# Replacements in a nanobody designed against ParB

The target was the chromosome partitioning protein ParB from Chloroflexota.

Target sequence: MSTEYHIRLIGSQRRSWRVDRLRSLSADFEPKLVQIAEIRELDTVYWFDSEFLPTCRAVIEHAERIRTADVSDPILLSPDGCVVDGMHRVARAFLDGLTSINAVQLLDYPEPDRIS

Starting nanobody, numbered sequentially along the chain: EVQLQASGGGLVQAGGSLRLSCAASGSSVSNKIMAWYRQSPGKERELVAKSSLTSTYYADSVKGRFTISNDAAKNTVDLQMNSLKPEDTAVYYCNAVTRYRSVPGINIREVWGQGTQVTVSS

Predicted complex (target, then binder):
Amino acid sequence: MSTEYHIRLIGSQRRSWRVDRLRSLSADFEPKLVQIAEIRELDTVYWFDSEFLPTCRAVIEHAERIRTADVSDPILLSPDGCVVDGMHRVARAFLDGLTSINAVQLLDYPEPDRIS
Amino acid sequence: EVQLQASGGGLVQAGGSLRLSCAASGSSVSNKIMAWYRQSPGKERELVAKSSLTSTYYADSVKGRFTISNDAAKNTVDLQMNSLKPEDTAVYYCNAVTRYRSVPGINIREVWGQGTQVTVSS
Repeated sequence: MSTEYHIRLIGSQRRSWRVDRLRSLSADFEPKLVQIAEIRELDTVYWFDSEFLPTCRAVIEHAERIRTADVSDPILLSPDGCVVDGMHRVARAFLDGLTSINAVQLLDYPEPDRIS
Repeated sequence: EVQLQASGGGLVQAGGSLRLSCAASGSSVSNKIMAWYRQSPGKERELVAKSSLTSTYYADSVKGRFTISNDAAKNTVDLQMNSLKPEDTAVYYCNAVTRYRSVPGINIREVWGQGTQVTVSS
């Protein structure tokens, strides 16, 4: 079974939230339109790092996730406006020529699922 | 959706060998952190070995006896276990982690396989 976590360092603590829980807590929030040109994560190193290299196979796997992404499902933003969930949907919307995408934004971080 | 299936467990005499295999479907093992964990009765699950494109790690208790290896063609991650001891008796689980940045943090996706029992008799 697959579980997705969003993780932040806050003070000296590593705090983790299940992404499905964050989506559930924001399910009743009113979606808003966000301009795709203003999503900074399009221009950052996002899916890859020194341990997860952009091999041709890795790029192909991300391209498939982009191709199958459901752009009607709102993306999830952190309280400070960063993409917590839905970057493949943003990429799909970009490739489809859309100028905006629906988002729901967390107002604050809830109690974490794990602290370490 | 990634799914993992562990196999290869069994009963073996001390000093013997076993090879565990973790078959992945839905995504390639080659761009993930792949790991083997084990859990003995009454103890917490512990990391045994892990492998990425750039690094390999072994717990001190198994170093020199166990070898983790990836086979991209078969899409498997294997654990060769040599010189087995009764204290290696446990349920062994394979695990896959994908990580990506989500400024100001990171996101991970973690997948566990079902366990396979290894029993080492004295």

All structures and binding changes came from a computational model's assessment of predicted interfaces, not from measurement.

## Aspartate in place of Arg109

The first variant carried aspartate in place of the binder's Arg109, in CDR3, which hurt predicted binding. Arginine had formed a salt bridge with target Glu4, whereas aspartate hydrogen-bonded to target Ser2. Exchanging a complementary charge for a like one near Glu4 probably outweighed the new bond. The starting design remained the parent sequence.

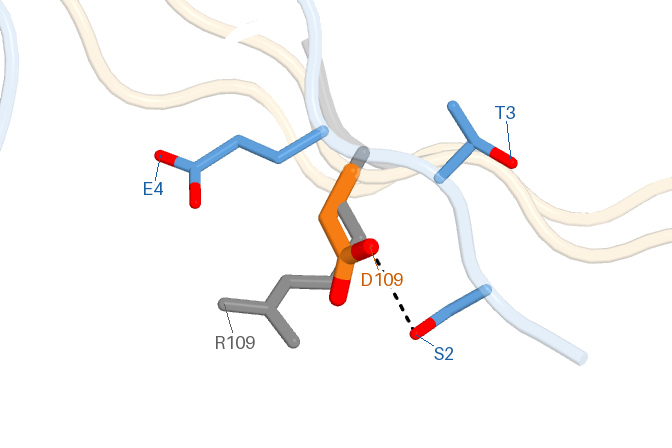
Aspartate in place of Arg109 near target Ser2, Thr3 and Glu4, with the old side chain gray, the new one orange and target residues blue. Each close-up shows one of several predicted models, with close polar atoms joined by dashes; the text follows the consensus of the predictions, so the two can differ.

## Threonine in place of Asn107

Predicted binding, given threonine in place of Asn107 in CDR3, dropped sharply. Asparagine had packed against target His6 and hydrogen-bonded to both that residue and the backbone of target Val84. Threonine only grazed them, suggesting that its short, branched side chain could not substitute for the amide.

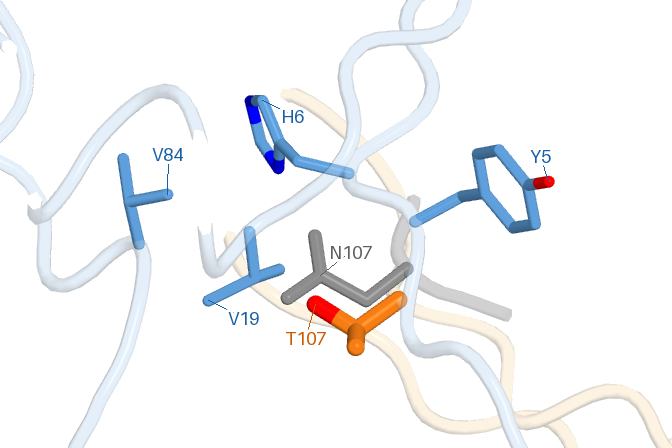
Threonine in place of Asn107, with target Tyr5, His6, Val19 and Val84.

## Phenylalanine in place of Ser28 and Tyr100, serine in place of Arg99

Placed together in the parent sequence, Phe28, Ser99 and Phe100 appeared strongly unfavorable to modelled binding. In CDR1, Phe28 lost serine's backbone hydrogen bond to target Glu61. In CDR3, Ser99 gave up the salt bridges to target Asp49 and Glu51, while Phe100 lost tyrosine's hydrogen bond to target Glu4 despite new packing nearby. The loss of polar contacts was a plausible cause, but no single replacement could be blamed.

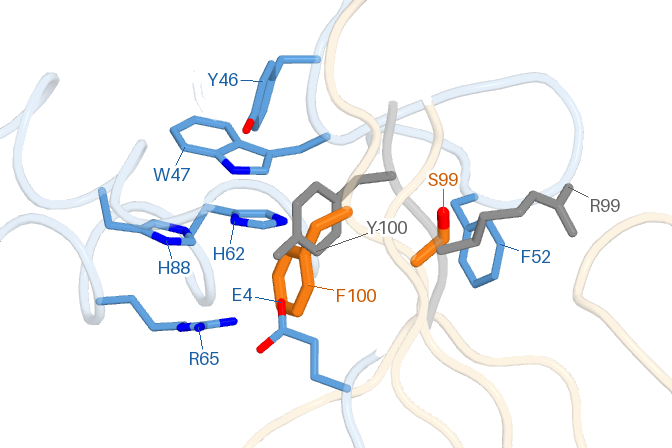
Phenylalanine in place of Tyr100 and serine in place of Arg99, with target residues including Glu4, Trp47 and Phe52.

## Valine in place of Thr54

The next variant had valine in place of Thr54, in CDR2, which helped predicted binding. Threonine had made little contact, whereas valine packed against target Glu51 and Leu53. A methyl group probably suited the leucine better than a hydroxyl did. Binder Ser52 also gained a hydrogen bond to target Glu51, and binder Asn107 to target Glu4. This variant became the parent sequence.

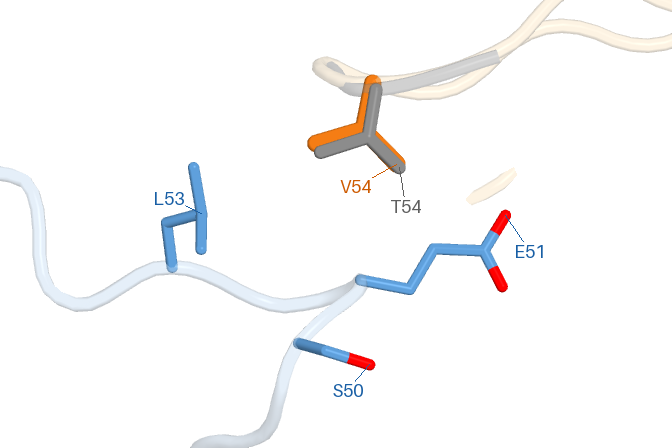
Valine in place of Thr54, with target Ser50, Glu51 and Leu53.

## Aspartate in place of Ser27, asparagine in place of Ser102, arginine in place of Glu110

With Asp27, Asn102 and Arg110 in the binder, computed binding fell steeply, and no reliable complex was obtained. The original residues had hydrogen-bonded to target Glu61, the Val83 backbone and the Thr3 backbone, respectively. Aspartate might have been repelled by Glu61, but the cause remained unresolved.

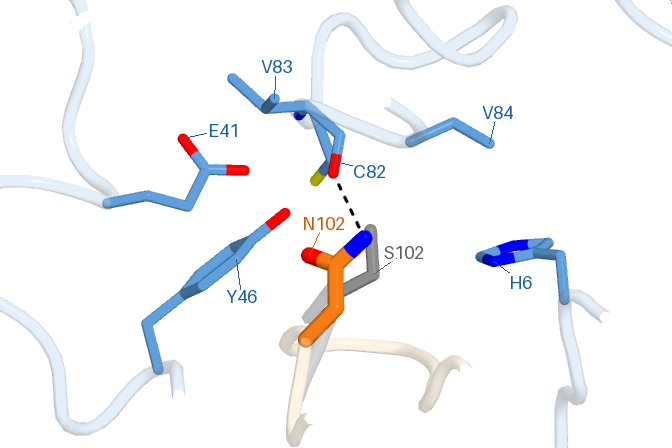
Asparagine in place of Ser102, with target residues including Tyr46, Val83 and Val84.

## Threonine in place of Asn31

Threonine in place of Asn31, in CDR1, appeared favorable to predicted binding. Asparagine had hydrogen-bonded to the backbone of target Leu53 and packed against target Ala58. Threonine instead lay against helical Arg57, Ala58 and Glu61 of the target and hydrogen-bonded to Glu61, which also gained a salt bridge from binder Lys32. Its methyl and hydroxyl groups apparently fitted the helix well, although binder Arg99 lost its salt bridge to target Glu51. The replacement was carried forward.

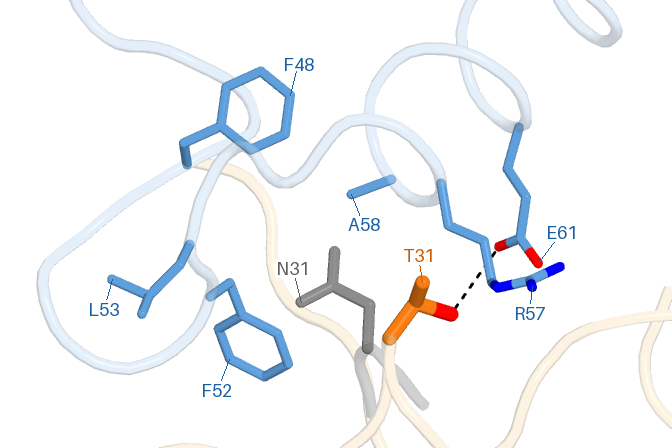
Threonine in place of Asn31, with target residues including Leu53, Arg57, Ala58 and Glu61.

## Threonine in place of Ser52

Threonine in place of Ser52, in CDR2, was examined next and greatly harmed modelled binding. Serine had packed against and hydrogen-bonded to target Glu51, which threonine scarcely reached. Binder Ile33 and Ser55 also lost contact with that glutamate, although Arg99 regained it. The added methyl group may have disturbed a closely fitted polar cluster.

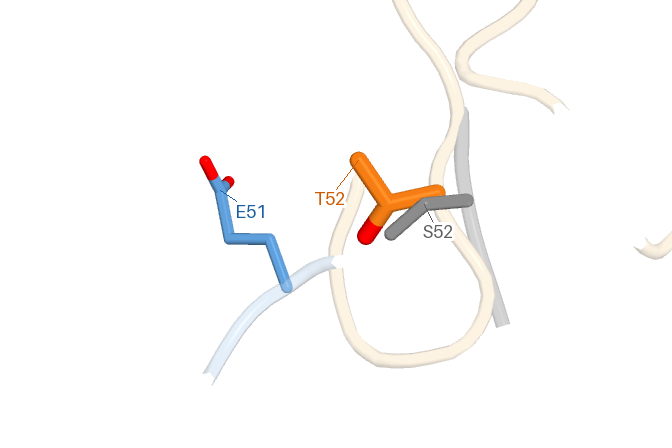
Threonine in place of Ser52, with target Glu51.

## Glycine in place of Val97

Predicted binding, given glycine in place of Val97 in CDR3, stayed about level. Both residues made only marginal contact with target Phe52, so there was probably little interface to lose. The parent sequence kept valine.

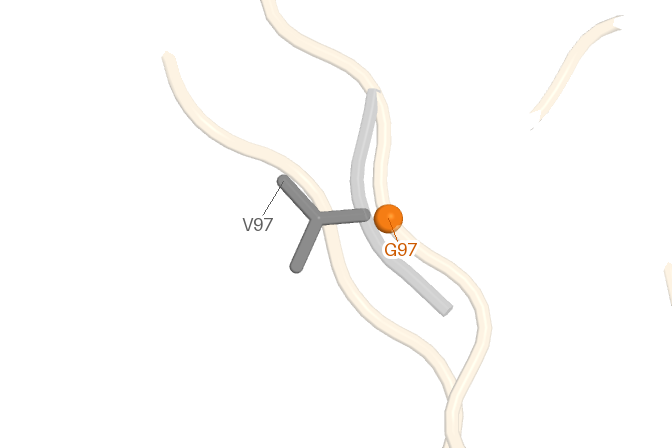
Glycine in place of Val97, with no target residue close enough to be drawn.

## Leucine in place of Ile108

Leucine in place of Ile108, in CDR3, seemed inconsequential for computed binding. Both residues paired with the backbone of target Tyr5 and packed against target Ile7. Backbone pairing and a hydrophobic side chain thus appeared to matter more than the exact branching. Isoleucine was retained.

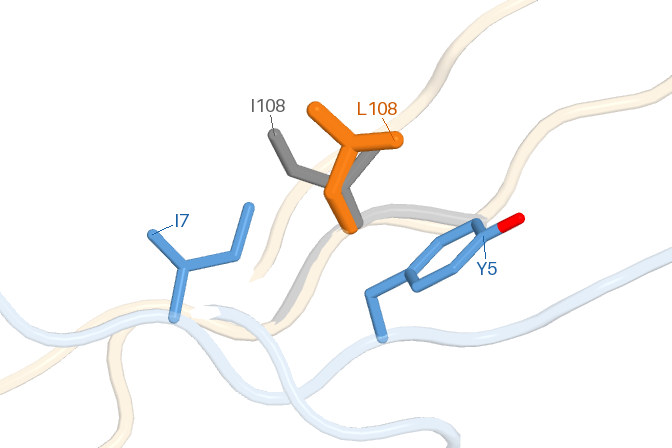
Leucine in place of Ile108, with target Tyr5 and Ile7.

## Glutamate in place of Tyr100 and Val111, serine in place of Glu110

Another variant combined Glu100, Ser110 and Glu111 in CDR3, which badly hurt predicted binding. Glu100 lost tyrosine's packing against target Tyr46 and Trp47, and its salt bridge to target Arg65 came with a like charge close to target Glu4. Binder Arg101 also lost its backbone bond to Tyr46. Ser110 kept the backbone pairing with target Thr3, and Glu111 added a hydrogen bond to target Ser2. Position 100 was the likeliest source of the decline, though it was not tested alone.

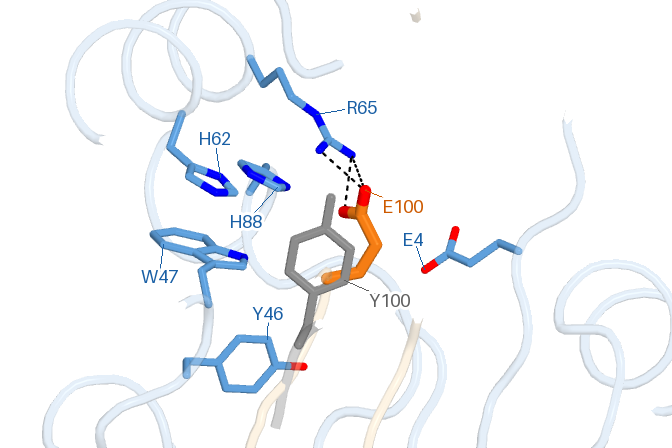
Glutamate in place of Tyr100, with target residues including Glu4, Tyr46, Trp47 and Arg65.

## Lysine in place of Ser102

With lysine in place of Ser102, in CDR3, modelled binding dropped markedly. Serine had hydrogen-bonded to the backbone of target Val83. Lysine packed against target Tyr46 and Val83 and hydrogen-bonded to Tyr46 and the Val84 backbone, while binder Thr98 lost contact with target Phe52. The contacts did not readily explain the decline, although confining a long, charged side chain may have been costly.

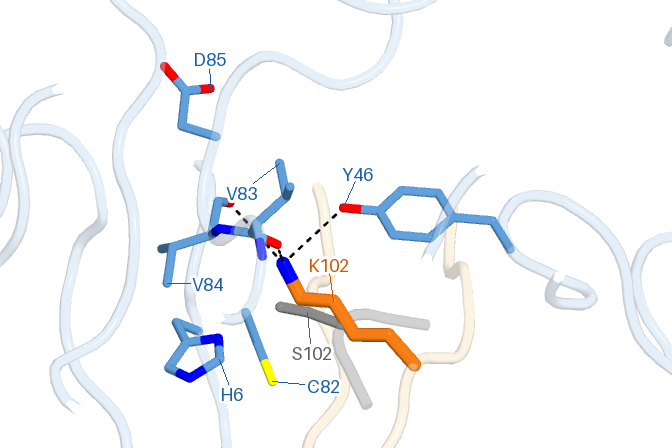
Lysine in place of Ser102, with target residues including Tyr46, Val83 and Val84.

## Proline in place of Arg109

Proline in place of Arg109 appeared highly unfavorable to predicted binding and left no dependable binding geometry. In this parent sequence, arginine lay near the like-charged target Arg65, yet removing it brought no benefit. The flanking binder residues Ile108 and Glu110 paired with a target strand, so proline, which is rigid and lacks a backbone NH, probably disrupted that segment.

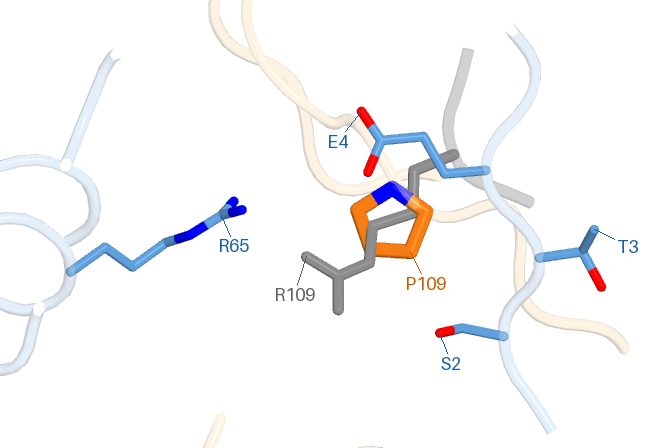
Proline in place of Arg109, laid onto the parent sequence's pose, with target Ser2, Thr3, Glu4 and Arg65.

## Leucine in place of Ser30, isoleucine in place of Arg101, valine in place of Ile108

Leu30, Ile101 and Val108 were introduced together and left computed binding essentially unchanged. In CDR1, Leu30 packed against target Arg57, which serine had only brushed. In CDR3, Ile101 kept the backbone bond to target Tyr46, and Val108 kept both the pairing with target Tyr5 and the packing against Ile7. The preserved backbone contacts probably explained the tolerance. None of the replacements was adopted.

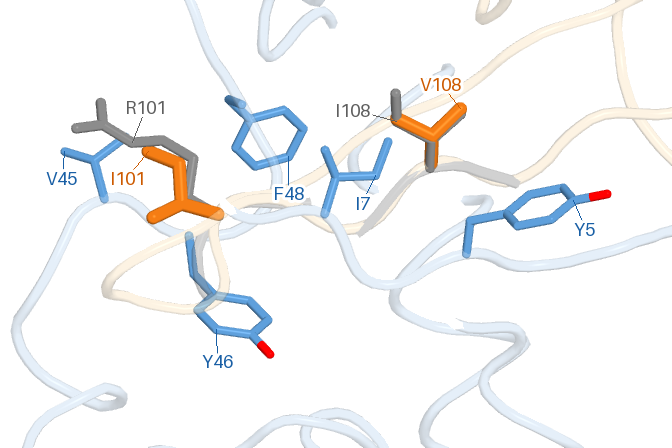
Valine in place of Ile108 and isoleucine in place of Arg101, with target residues including Tyr5, Ile7 and Tyr46.

## Arginine in place of Ser52, isoleucine in place of Val54, asparagine in place of Ser102

Predicted binding, given Arg52, Ile54 and Asn102 in the binder, fell sharply, and the complex could not be modelled with confidence. Ser52 and Val54 had fitted against target Glu51, and Ser102 had bonded to the target Val83 backbone. Every replacement added bulk, so crowding was plausible but unconfirmed.

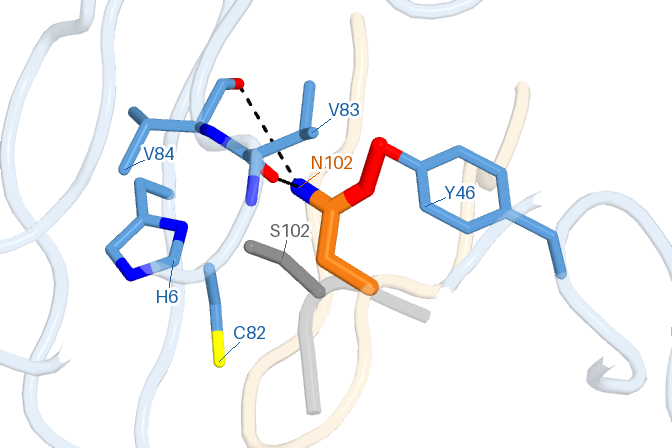
Asparagine in place of Ser102, with target residues including His6, Tyr46 and Val83.

## Serine in place of Tyr100, proline in place of Val103, glycine in place of Pro104

Placed together in CDR3, Ser100, Pro103 and Gly104 appeared favorable to modelled binding. Ser100 kept contact with target Tyr46 but not Trp47. Pro103 packed against target Glu41, which valine had hardly reached, and Gly104 exchanged proline's packing on target Arg8 for a backbone hydrogen bond to target His6. Binder Ser102 lost its bond to target Val83 and settled against Glu41 and Tyr46. The loop seemed to have found a better fit, though no replacement could be credited alone. All three entered the parent sequence.

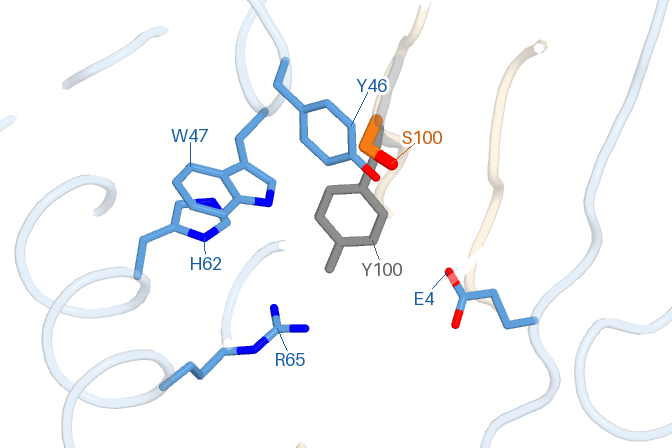
Serine in place of Tyr100, with target residues including Glu4, Tyr46 and Trp47.

## Asparagine in place of Ser55, arginine in place of Asn107, proline in place of Ile108

The following variant carried Asn55, Arg107 and Pro108, which severely hurt predicted binding and gave no credible pose. Binder Ser55 had hydrogen-bonded to target Glu51, and Asn107 to target Glu4, His6 and the Val84 backbone. Proline probably compromised the backbone pairing of position 108 with target Tyr5, but the effects could not be separated.

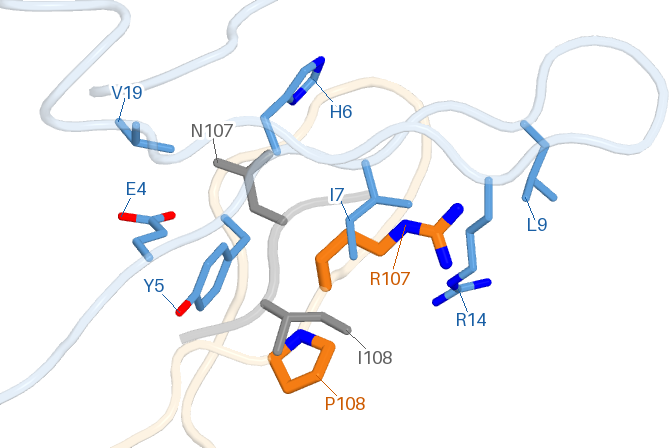
Arginine in place of Asn107 and proline in place of Ile108, laid onto the parent sequence's pose, with target residues including Glu4, Tyr5, His6 and Ile7.

## Arginine in place of Ser52 and Asn107, asparagine in place of Glu110

With Arg52, Arg107 and Asn110 in the binder, computed binding dropped substantially. Arg52 formed a salt bridge with target Glu51, but binder Val54 and Ser55 lost their contacts there. Arg107 bridged to target Glu4 and Asp85 while abandoning His6, and Asn110 kept the backbone pairing with target Thr3. The new charge pairs apparently could not compensate for the close fit of the smaller residues.

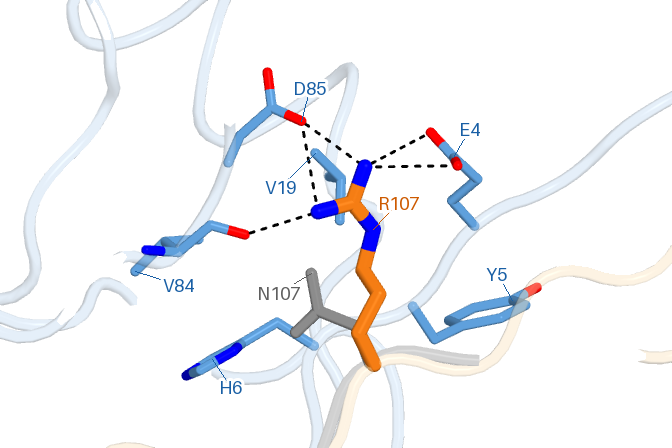
Arginine in place of Asn107, with target residues including Glu4, His6, Val84 and Asp85.

## Glycine in place of Lys32

Glycine in place of Lys32, in CDR1, appeared strongly unfavorable to predicted binding. The salt bridge to target Glu61 disappeared, as did binder Thr31's contacts with that residue and Ser55's hydrogen bond to target Glu51. Lysine probably helped hold CDR1 against the target helix, and glycine's flexibility may have loosened the loop further.

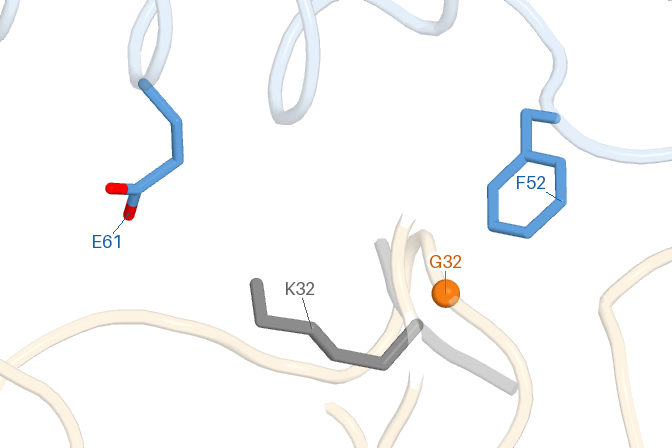
Glycine in place of Lys32, with target Phe52 and Glu61.

## Final design and the preferences of the target

The best design carried Thr31, Val54, Ser100, Pro103 and Gly104. It was predicted to bind far better than the starting nanobody, with a confidently modelled interface.

Final sequence: EVQLQASGGGLVQAGGSLRLSCAASGSSVSTKIMAWYRQSPGKERELVAKSSLVSTYYADSVKGRFTISNDAAKNTVDLQMNSLKPEDTAVYYCNAVTRSRSPGGINIREVWGQGTQVTVSS

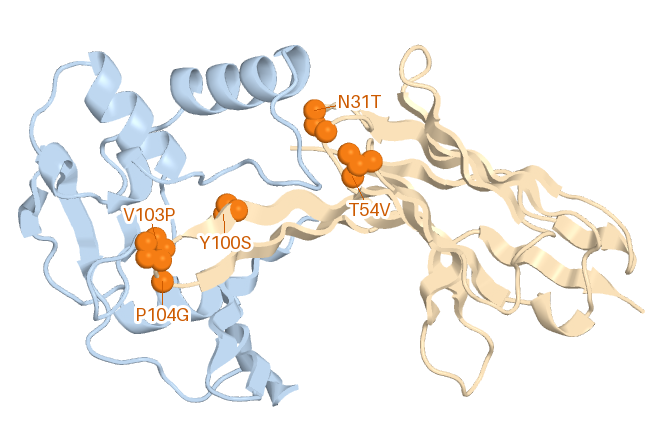
The final complex, with the target pale blue, the binder pale orange and side chains that differ from the start as orange spheres.

The predictions favored an extended CDR3 in which binder positions 106, 108 and 110 paired with the backbone of target Ile7, Tyr5 and Thr3. Along this segment they favored asparagine at 107, an aliphatic residue at 108 and arginine at 109, near target Glu4. Earlier in the loop, binder Arg99 engaged target Asp49 and Phe52, the backbone at 101 bonded to target Tyr46, and Ser100, Pro103 and Gly104 were favored as a set.

At the target helix bearing Glu61, the predictions favored Thr31 and Lys32 in the binder, alongside the hydrogen-bonding Ser27 and Ser28. Around target Glu51 and Leu53, they favored small polar residues at binder positions 52 and 55 and valine at 54.

They disfavored anything larger than serine that was tried at binder positions 52 or 102, either substitute for Asn107, loss of Lys32, acidic residues facing target Glu4, and proline in the strand-pairing segment, although some of these were tested only in combination.